Substitutions in a nanobody against an AraC-type domain

The target was an AraC-type arabinose-binding/dimerisation domain-containing protein from Mycobacteriales, possibly a single domain of it.

Target sequence: MEGRERDLDSNLVALPPDGGIGMHTGPDLDVLVHVLSGSGQLSTEEGIINLHPGALLWLPRRSRRQFTAGPEGLQYLTVHQRRQALALEPAVPQGS

Starting nanobody, numbered sequentially along the chain: EVQLVESGGGLVQPGGSLRLSCTASGMIFSNSSRGWYRQAPGNQRELAATIFHDGTINYADSVKGRFTISRDKNTVYLQMNSLKPEDTAVYYCHLLEISSGEEVDQYWGQGTQVTVSS

All structures and binding effects described here were computed, not observed in experiments.

The first variant combined H53N in CDR2 with E102D, E103R and Q106N in CDR3. The binder's His53 had no steady contact, while Glu102 hydrogen-bonded to target His24, Glu103 lay against target Asn11, and Gln106 bonded to the backbone of target Ala14. The set was predicted to stabilize the complex and became the reference, the design to beat. Asn53 and the binder's Asp54 now bonded to the backbone of target Gly22 and Met23, respectively, and Asp102 formed a salt bridge with target Arg65. Arg103 and Asn106 kept their predecessors' contacts. The added polar pairings probably helped, though no substitution could be credited alone.

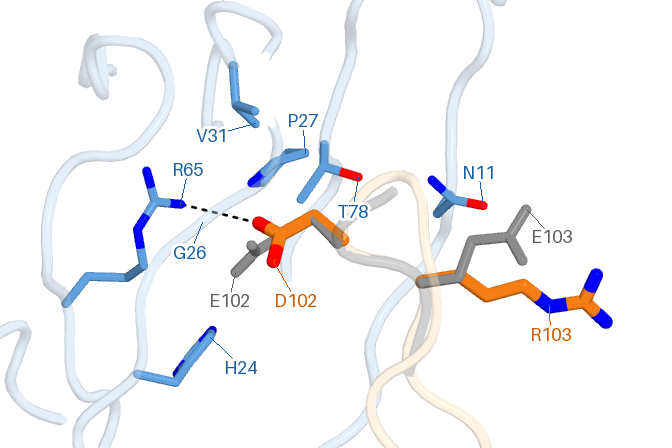
E102D and E103R near target Asn11, His24, Pro27 and Arg65, with old side chains gray, new ones orange and target residues blue. Each close-up shows one of several predicted models, with close polar atoms joined by dashes; a bond that most other predictions lack is treated as absent in the text.

Next came I98Y, R103N, V104M and N106M, all in CDR3. Ile98 had rested on target Ile21 and His24, and the other three had met the target strand at Asn11, Val13 and Ala14. By the model, this variant was far less likely to bind. It could not be placed reliably on the target, so the cause remained unclear.

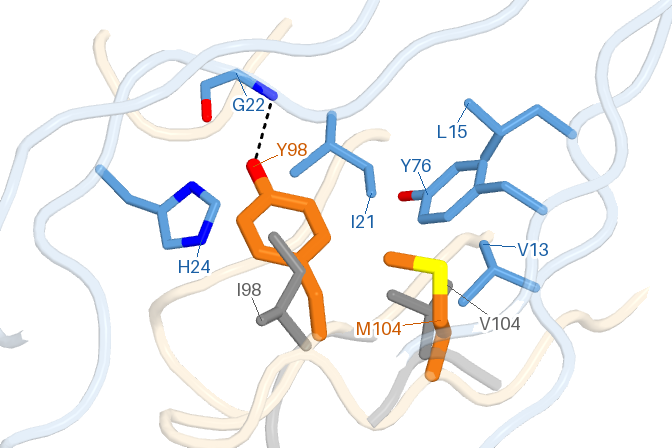
I98Y and V104M with target Val13, Ile21 and His24.

S33E, F52L, L96G and R103M spanned all three CDRs. Phe52 had covered target Gly19 and Gly20, Ser33 and Leu96 had grazed the same loop, and Arg103 had touched target Asn11. Affinity was expected to fall sharply. Again no dependable binding position emerged, although removing an aromatic ring and shrinking a leucine may have left the target loop poorly supported.

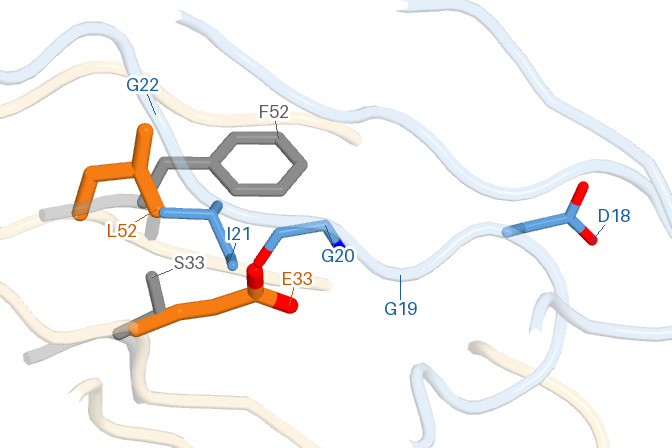
F52L and S33E, overlaid on the earlier design's pose, with the target loop from Asp18 to Gly22.

S32N, N58K and S100E replaced residues that had done little, with only Asn58 brushing target Asp18. The modelled interface improved, and this variant became the reference. Lys58 hydrogen-bonded to the backbone of target Asp18, Glu100 just reached target Arg83, and Asn32 made no lasting contact. Both new charges lay near opposite charges on the target, which may have contributed.

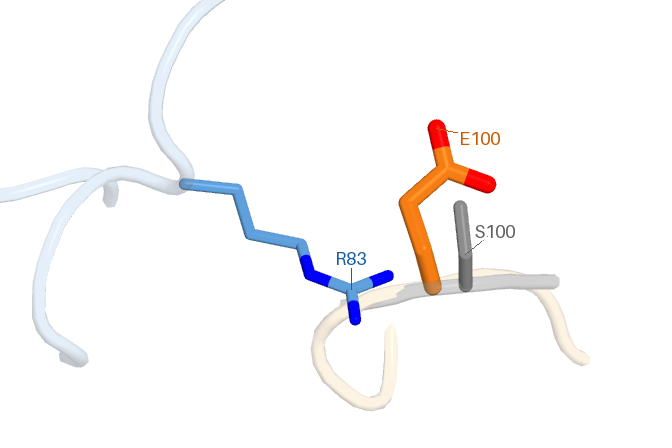
S100E beside target Arg83.

R34M and I98L followed. Arg34 had no steady partner, and Ile98 leaned on target Ile21. The pair was expected to enhance affinity and was carried into the reference. Met34 stayed off the target, but the binder shifted and Leu98 settled against target His24. The binder's Asp102 gave up target Arg65 and hydrogen-bonded to target Asn11, Thr78 and His80. In this pose it and Glu100 both formed salt bridges with target Arg83. The benefit plausibly came from reseating CDR3.

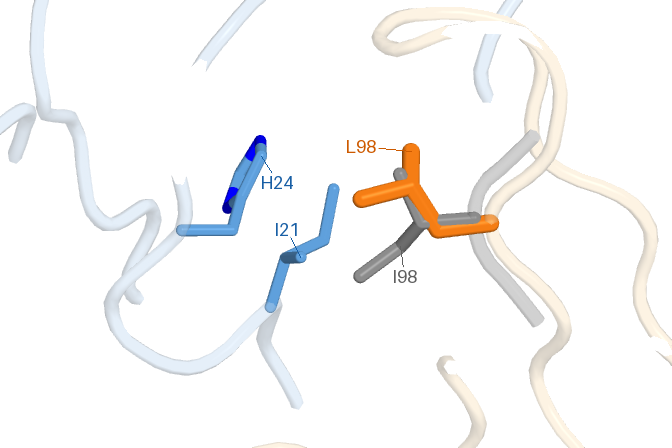
I98L with target Ile21 and His24.

S30R changed a residue without steady contacts, while F52Y added a hydroxyl to the ring over target Gly19 and Gly20. Together they were predicted to destabilize the complex. Tyr52 held only Gly20, and the binder's Asp102 traded its hydrogen bonds for the earlier pairing with target Arg65. Even a small change at the glycine loop may have been felt across the interface.

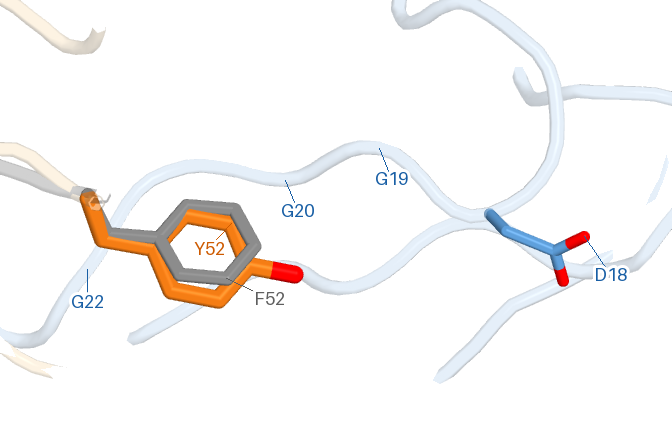
F52Y with target Asp18, Gly19, Gly20 and Gly22.

The next variant carried F29L, F52T, D54S and D102E. Phe29 had no steady contact, Phe52 and Asp54 held the target stretch from Gly19 to Met23, and Asp102 bonded to target Asn11, Thr78, His80 and Arg83. The modelled interface deteriorated greatly. In a shifted pose, Glu102 reached target His24 and Arg65, while the binder's Thr52, Asn53 and Ser54 all lost their hold. That release of CDR2 was the likeliest cause.

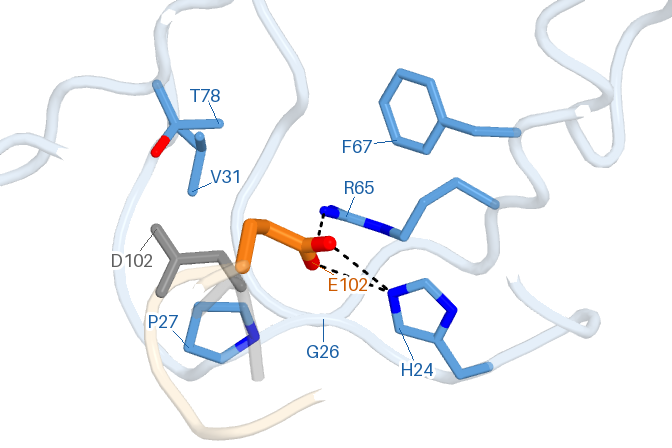
D102E with target His24, Val31, Arg65 and Thr78.

N53I, R103Y and V104L introduced larger or more hydrophobic groups. Asn53 had bonded to the backbone of target Gly22, Arg103 had skimmed target Asn11, and Val104 had rested on target Val13. The model rated the variant less likely to bind. The binder moved, bringing Ile53 and Leu104 onto target Ile21 and Tyr103 onto target Asn11, but its Asp54 lost target Gly22 and Met23. The extra packing apparently did not repay that loss.

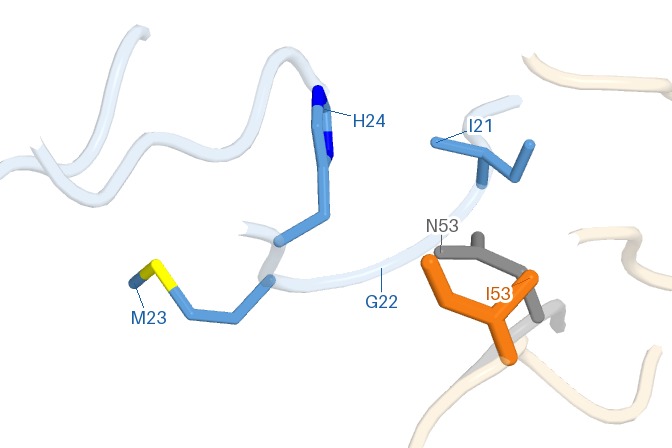
N53I with target Ile21, Gly22, Met23 and His24.

M27V, F29V and N31Y altered CDR1, where only Asn31 of the three had grazed the target, at His24. They came with N53R, at the residue bonded to target Gly22. A large reduction in affinity was expected. None of the new residues made steady contact, and the binder's Phe52 slid from target Gly19 and Gly20 to Gly22, suggesting that CDR2 had lost its fit.

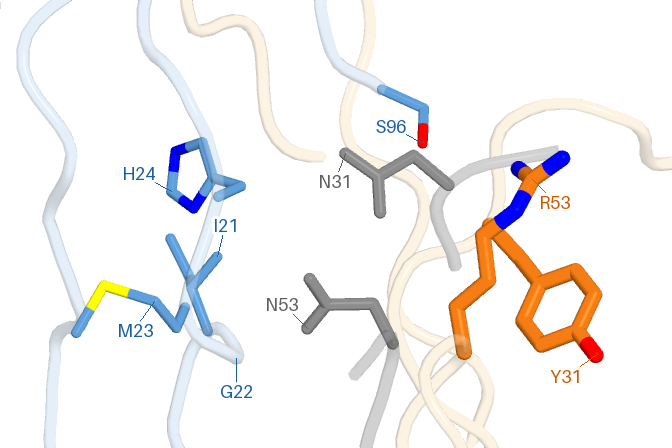
N53R and N31Y with the target stretch from Ile21 to His24.

F29S, D102L and N106Y changed the noncontacting Phe29, the aspartate bonded to target Asn11, Thr78, His80 and Arg83, and the asparagine at target Ala14. They were predicted to destabilize the complex severely. Tyr106 kept the backbone bond, but Leu102 merely lay against target Pro27 and His80. Leucine resembles aspartate in shape yet lacks its polar tip, and the lost bonds seemingly went without adequate replacement.

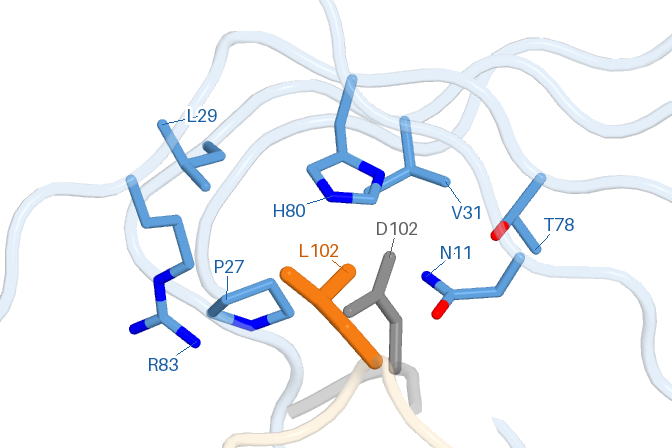
D102L with target Asn11, Pro27, Thr78, His80 and Arg83.

N53R was then combined with H94L and E100Y. Asn53 had held target Gly22, His94 had touched target Pro16, and Glu100 had paired with target Arg83. The modelled interface deteriorated. Leu94 kept Pro16, and Tyr100 spread over target Pro27, Leu29, His80 and Arg83 without the salt bridge. As the binder shifted, Arg53 bonded to the backbone of target Ile21 and Met23 while the binder's Asp54 let go. The disturbance to CDR2 may again have outweighed the new packing.

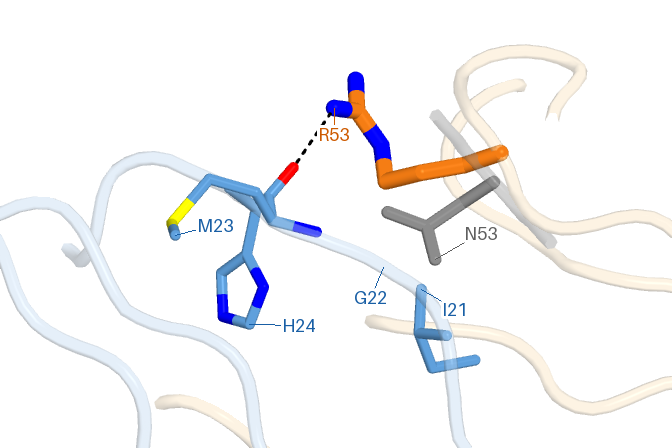
N53R with target Ile21, Gly22 and Met23.

F29Y, L98V and N106T involved a residue with no steady partner, the leucine on target His24, and the asparagine bonded to target Ala14. Binding became much less likely, by the model. Val98 touched target Ile21 as well as His24 in a shifted pose, Thr106 lost the backbone bond, and the binder's Asp102 left target Asn11 and Thr78. Shorter, beta-branched side chains may have seated CDR3 less well.

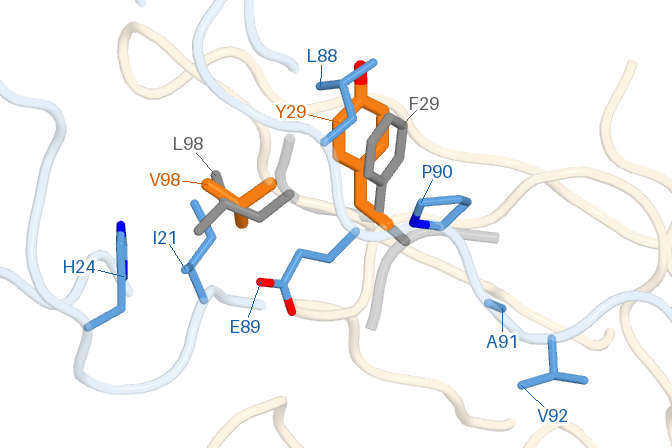
L98V and F29Y with target Ile21, His24 and the stretch from Leu88 to Val92.

Another variant joined F29P, F52T, L98I and E100S. Phe29 was free of the target, whereas Phe52 covered target Gly19 and Gly20, Leu98 met target His24, and Glu100 paired with target Arg83. These substitutions were expected to reduce affinity greatly. The pose changed, Thr52 moved to target Gly22, and the binder's Asn53 and Asp54 lost their contacts there. Ile98 added target Ile21, and Ser100 touched nothing steadily. Threonine probably could not replace the ring's flat surface.

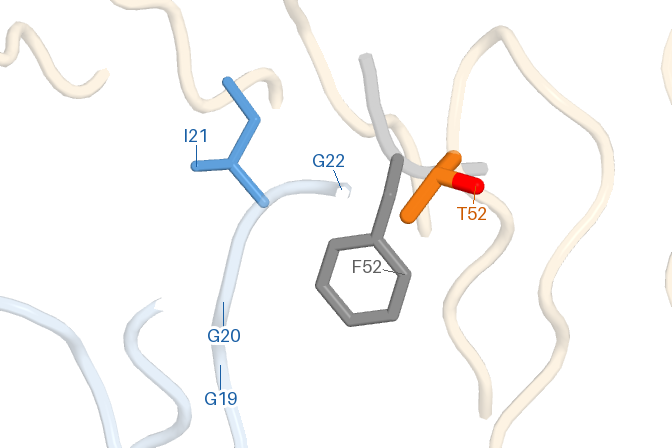
F52T with the target loop from Gly19 to Gly22.

M27L, D102W and V104W replaced a noncontacting methionine, the aspartate bonded around target His80, and the valine on target Val13. Predicted stability was essentially unchanged, and the reference stood. With the binder repositioned, Trp102 lay against target Gly26, Pro27 and Leu86, and Trp104 covered target Val13, Ile21 and His24. Broad packing by the two rings may have offset the lost polar bonds, so aspartate was not indispensable.

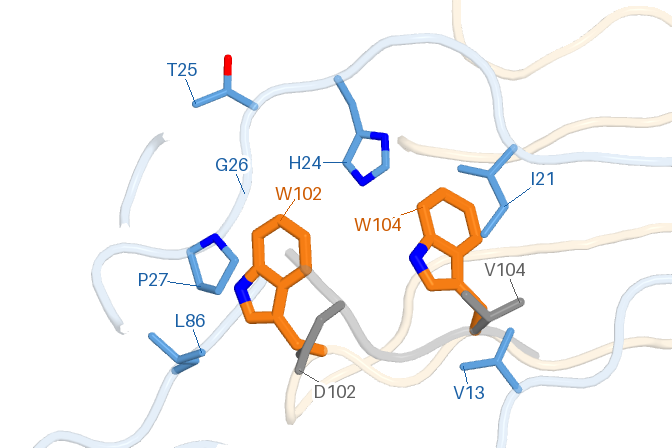
D102W and V104W with target Val13, Ile21, His24, Gly26, Pro27 and Leu86.

G26S, F52R and G101R came next. The binder's Gly26 had no steady contact, Phe52 covered the target's glycine loop, and Gly101 skimmed target His24, Gly26 and Pro27. The complex was predicted to be less stable. The binder shifted, and Arg52 took over target Gly22 from Asn53 and Asp54. Arg101 gained packing and a backbone bond to target Asn11 but sat close to target Arg83. Both the displaced CDR2 and charge repulsion could have counted against it.

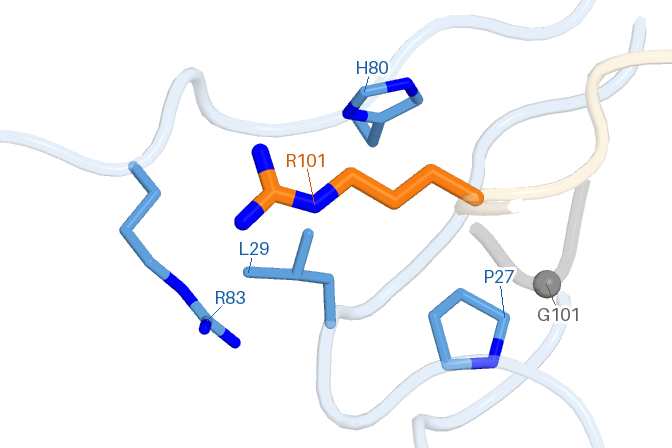
G101R with target Pro27, Leu29, His80 and Arg83.

F29L, again at a noncontacting site, was tried with E100S, G101L and D102E. Glu100 and Asp102 had shared target Arg83, and Gly101 had made only glancing contacts. Expected affinity stayed about level, so the reference was kept. Ser100 lost its salt bridge, but Leu101 packed against target His80 and Arg83 and bonded through its backbone to target Asn11 and His80, while Glu102 paired with target Arg65. These gains apparently balanced the losses. The result also suggested that F29L and D102E had not driven the steep decline when they accompanied F52T and D54S.

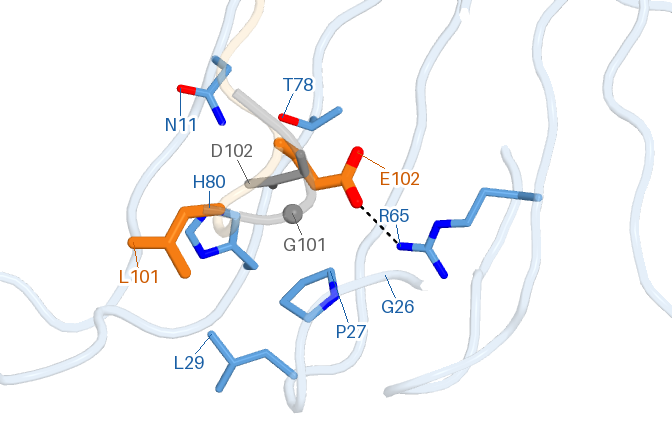
D102E and G101L with target Asn11, Pro27, Arg65, Thr78 and His80.

F29L also appeared with F52I, R103V and N106K. Phe52 had lain over target Gly19 and Gly20, Arg103 had brushed target Asn11, and Asn106 had bonded to target Ala14. The modelled interface deteriorated markedly. Val103 and Lys106 stayed on the target strand, but the binder moved, Ile52 scarcely reached the loop, and Asn53 and Asp54 came away from target Gly22. Hydrophobicity alone seemed insufficient at position 52, perhaps because glycines expose backbone that suits a flat ring.

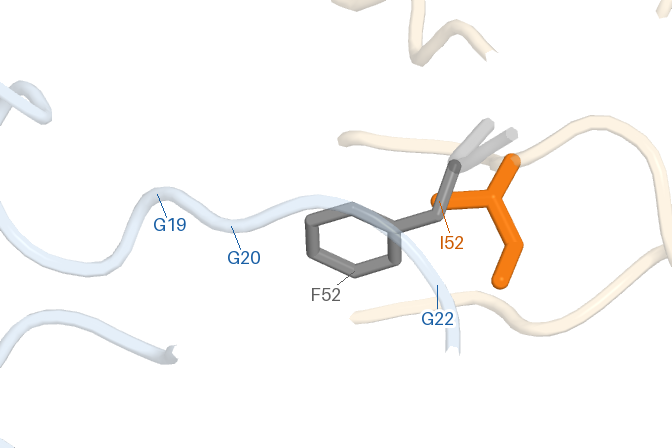
F52I with target Gly19, Gly20 and Gly22.

I28L and F29N, both at sites without steady contacts, accompanied N53D and L98F, whose original residues met target Gly22 and His24, respectively. The variant was expected to reduce affinity. Asp53 kept the hydrogen bond but not the packing, Phe98 touched target Ile21 and His24, and the binder's Asp102 lost target Asn11 and Thr78. As with valine at position 98, CDR3 may have been nudged out of place.

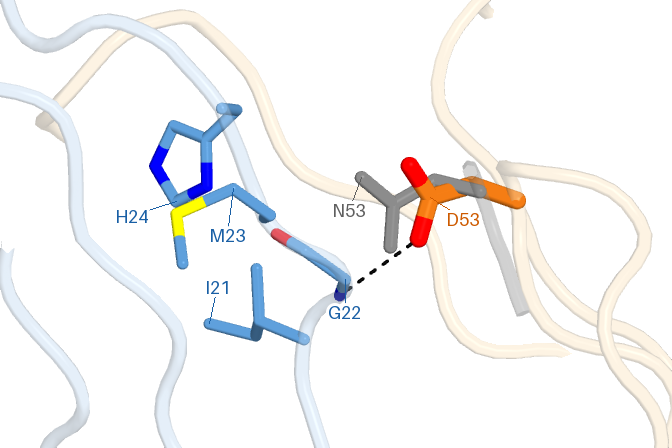
N53D with target Ile21, Gly22, Met23 and His24.

The best design was therefore the reference established by R34M and I98L, which also carried S32N, H53N, N58K, S100E, E102D, E103R and Q106N. By the model, it was far more likely to bind than the starting nanobody, and its interface was predicted with confidence.

Final sequence: EVQLVESGGGLVQPGGSLRLSCTASGMIFSNNSMGWYRQAPGNQRELAATIFNDGTIKYADSVKGRFTISRDKNTVYLQMNSLKPEDTAVYYCHLLELSEGDRVDNYWGQGTQVTVSS

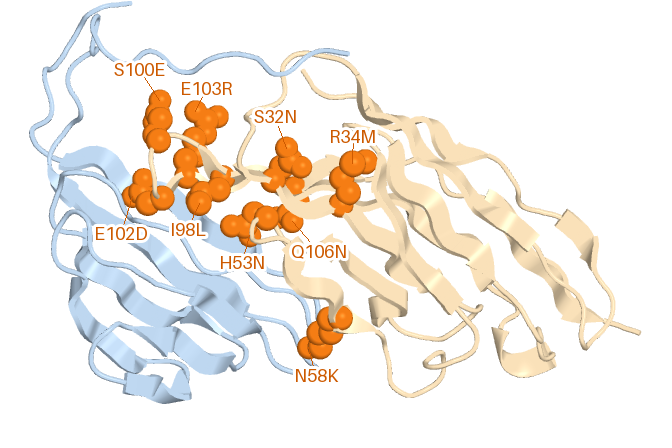
The whole final complex, with the target pale blue, the binder pale orange and side chains that differ from the start as orange spheres.

The predictions favored a binder that held the target's glycine-rich loop with CDR2: a flat Phe52 over target Gly19 and Gly20, small polar Asn53 and Asp54 on the backbone of target Gly22 and Met23, and Lys58 at target Asp18. The binder's Tyr37, His94 and Trp108 surrounded target Pro16, and its Leu47 met target Asp18. In CDR3 they favored Leu98 on target His24, Val104 on target Val13, Asn106 at the backbone of target Ala14, and acidic residues at 100 and 102 facing target Arg83, with Asp102 also reaching target Asn11, Thr78 and His80.

The CDR3 tip tolerated other chemistry when new packing or bonds compensated, though without predicted gain. The predictions argued against replacing the binder's Phe52, Asn53, Leu98 or Asn106, placing a positive charge beside target Arg83, or adding packing at the expense of CDR2's backbone bonds. Because substitutions always came in groups, these preferences were inferred from recurring patterns.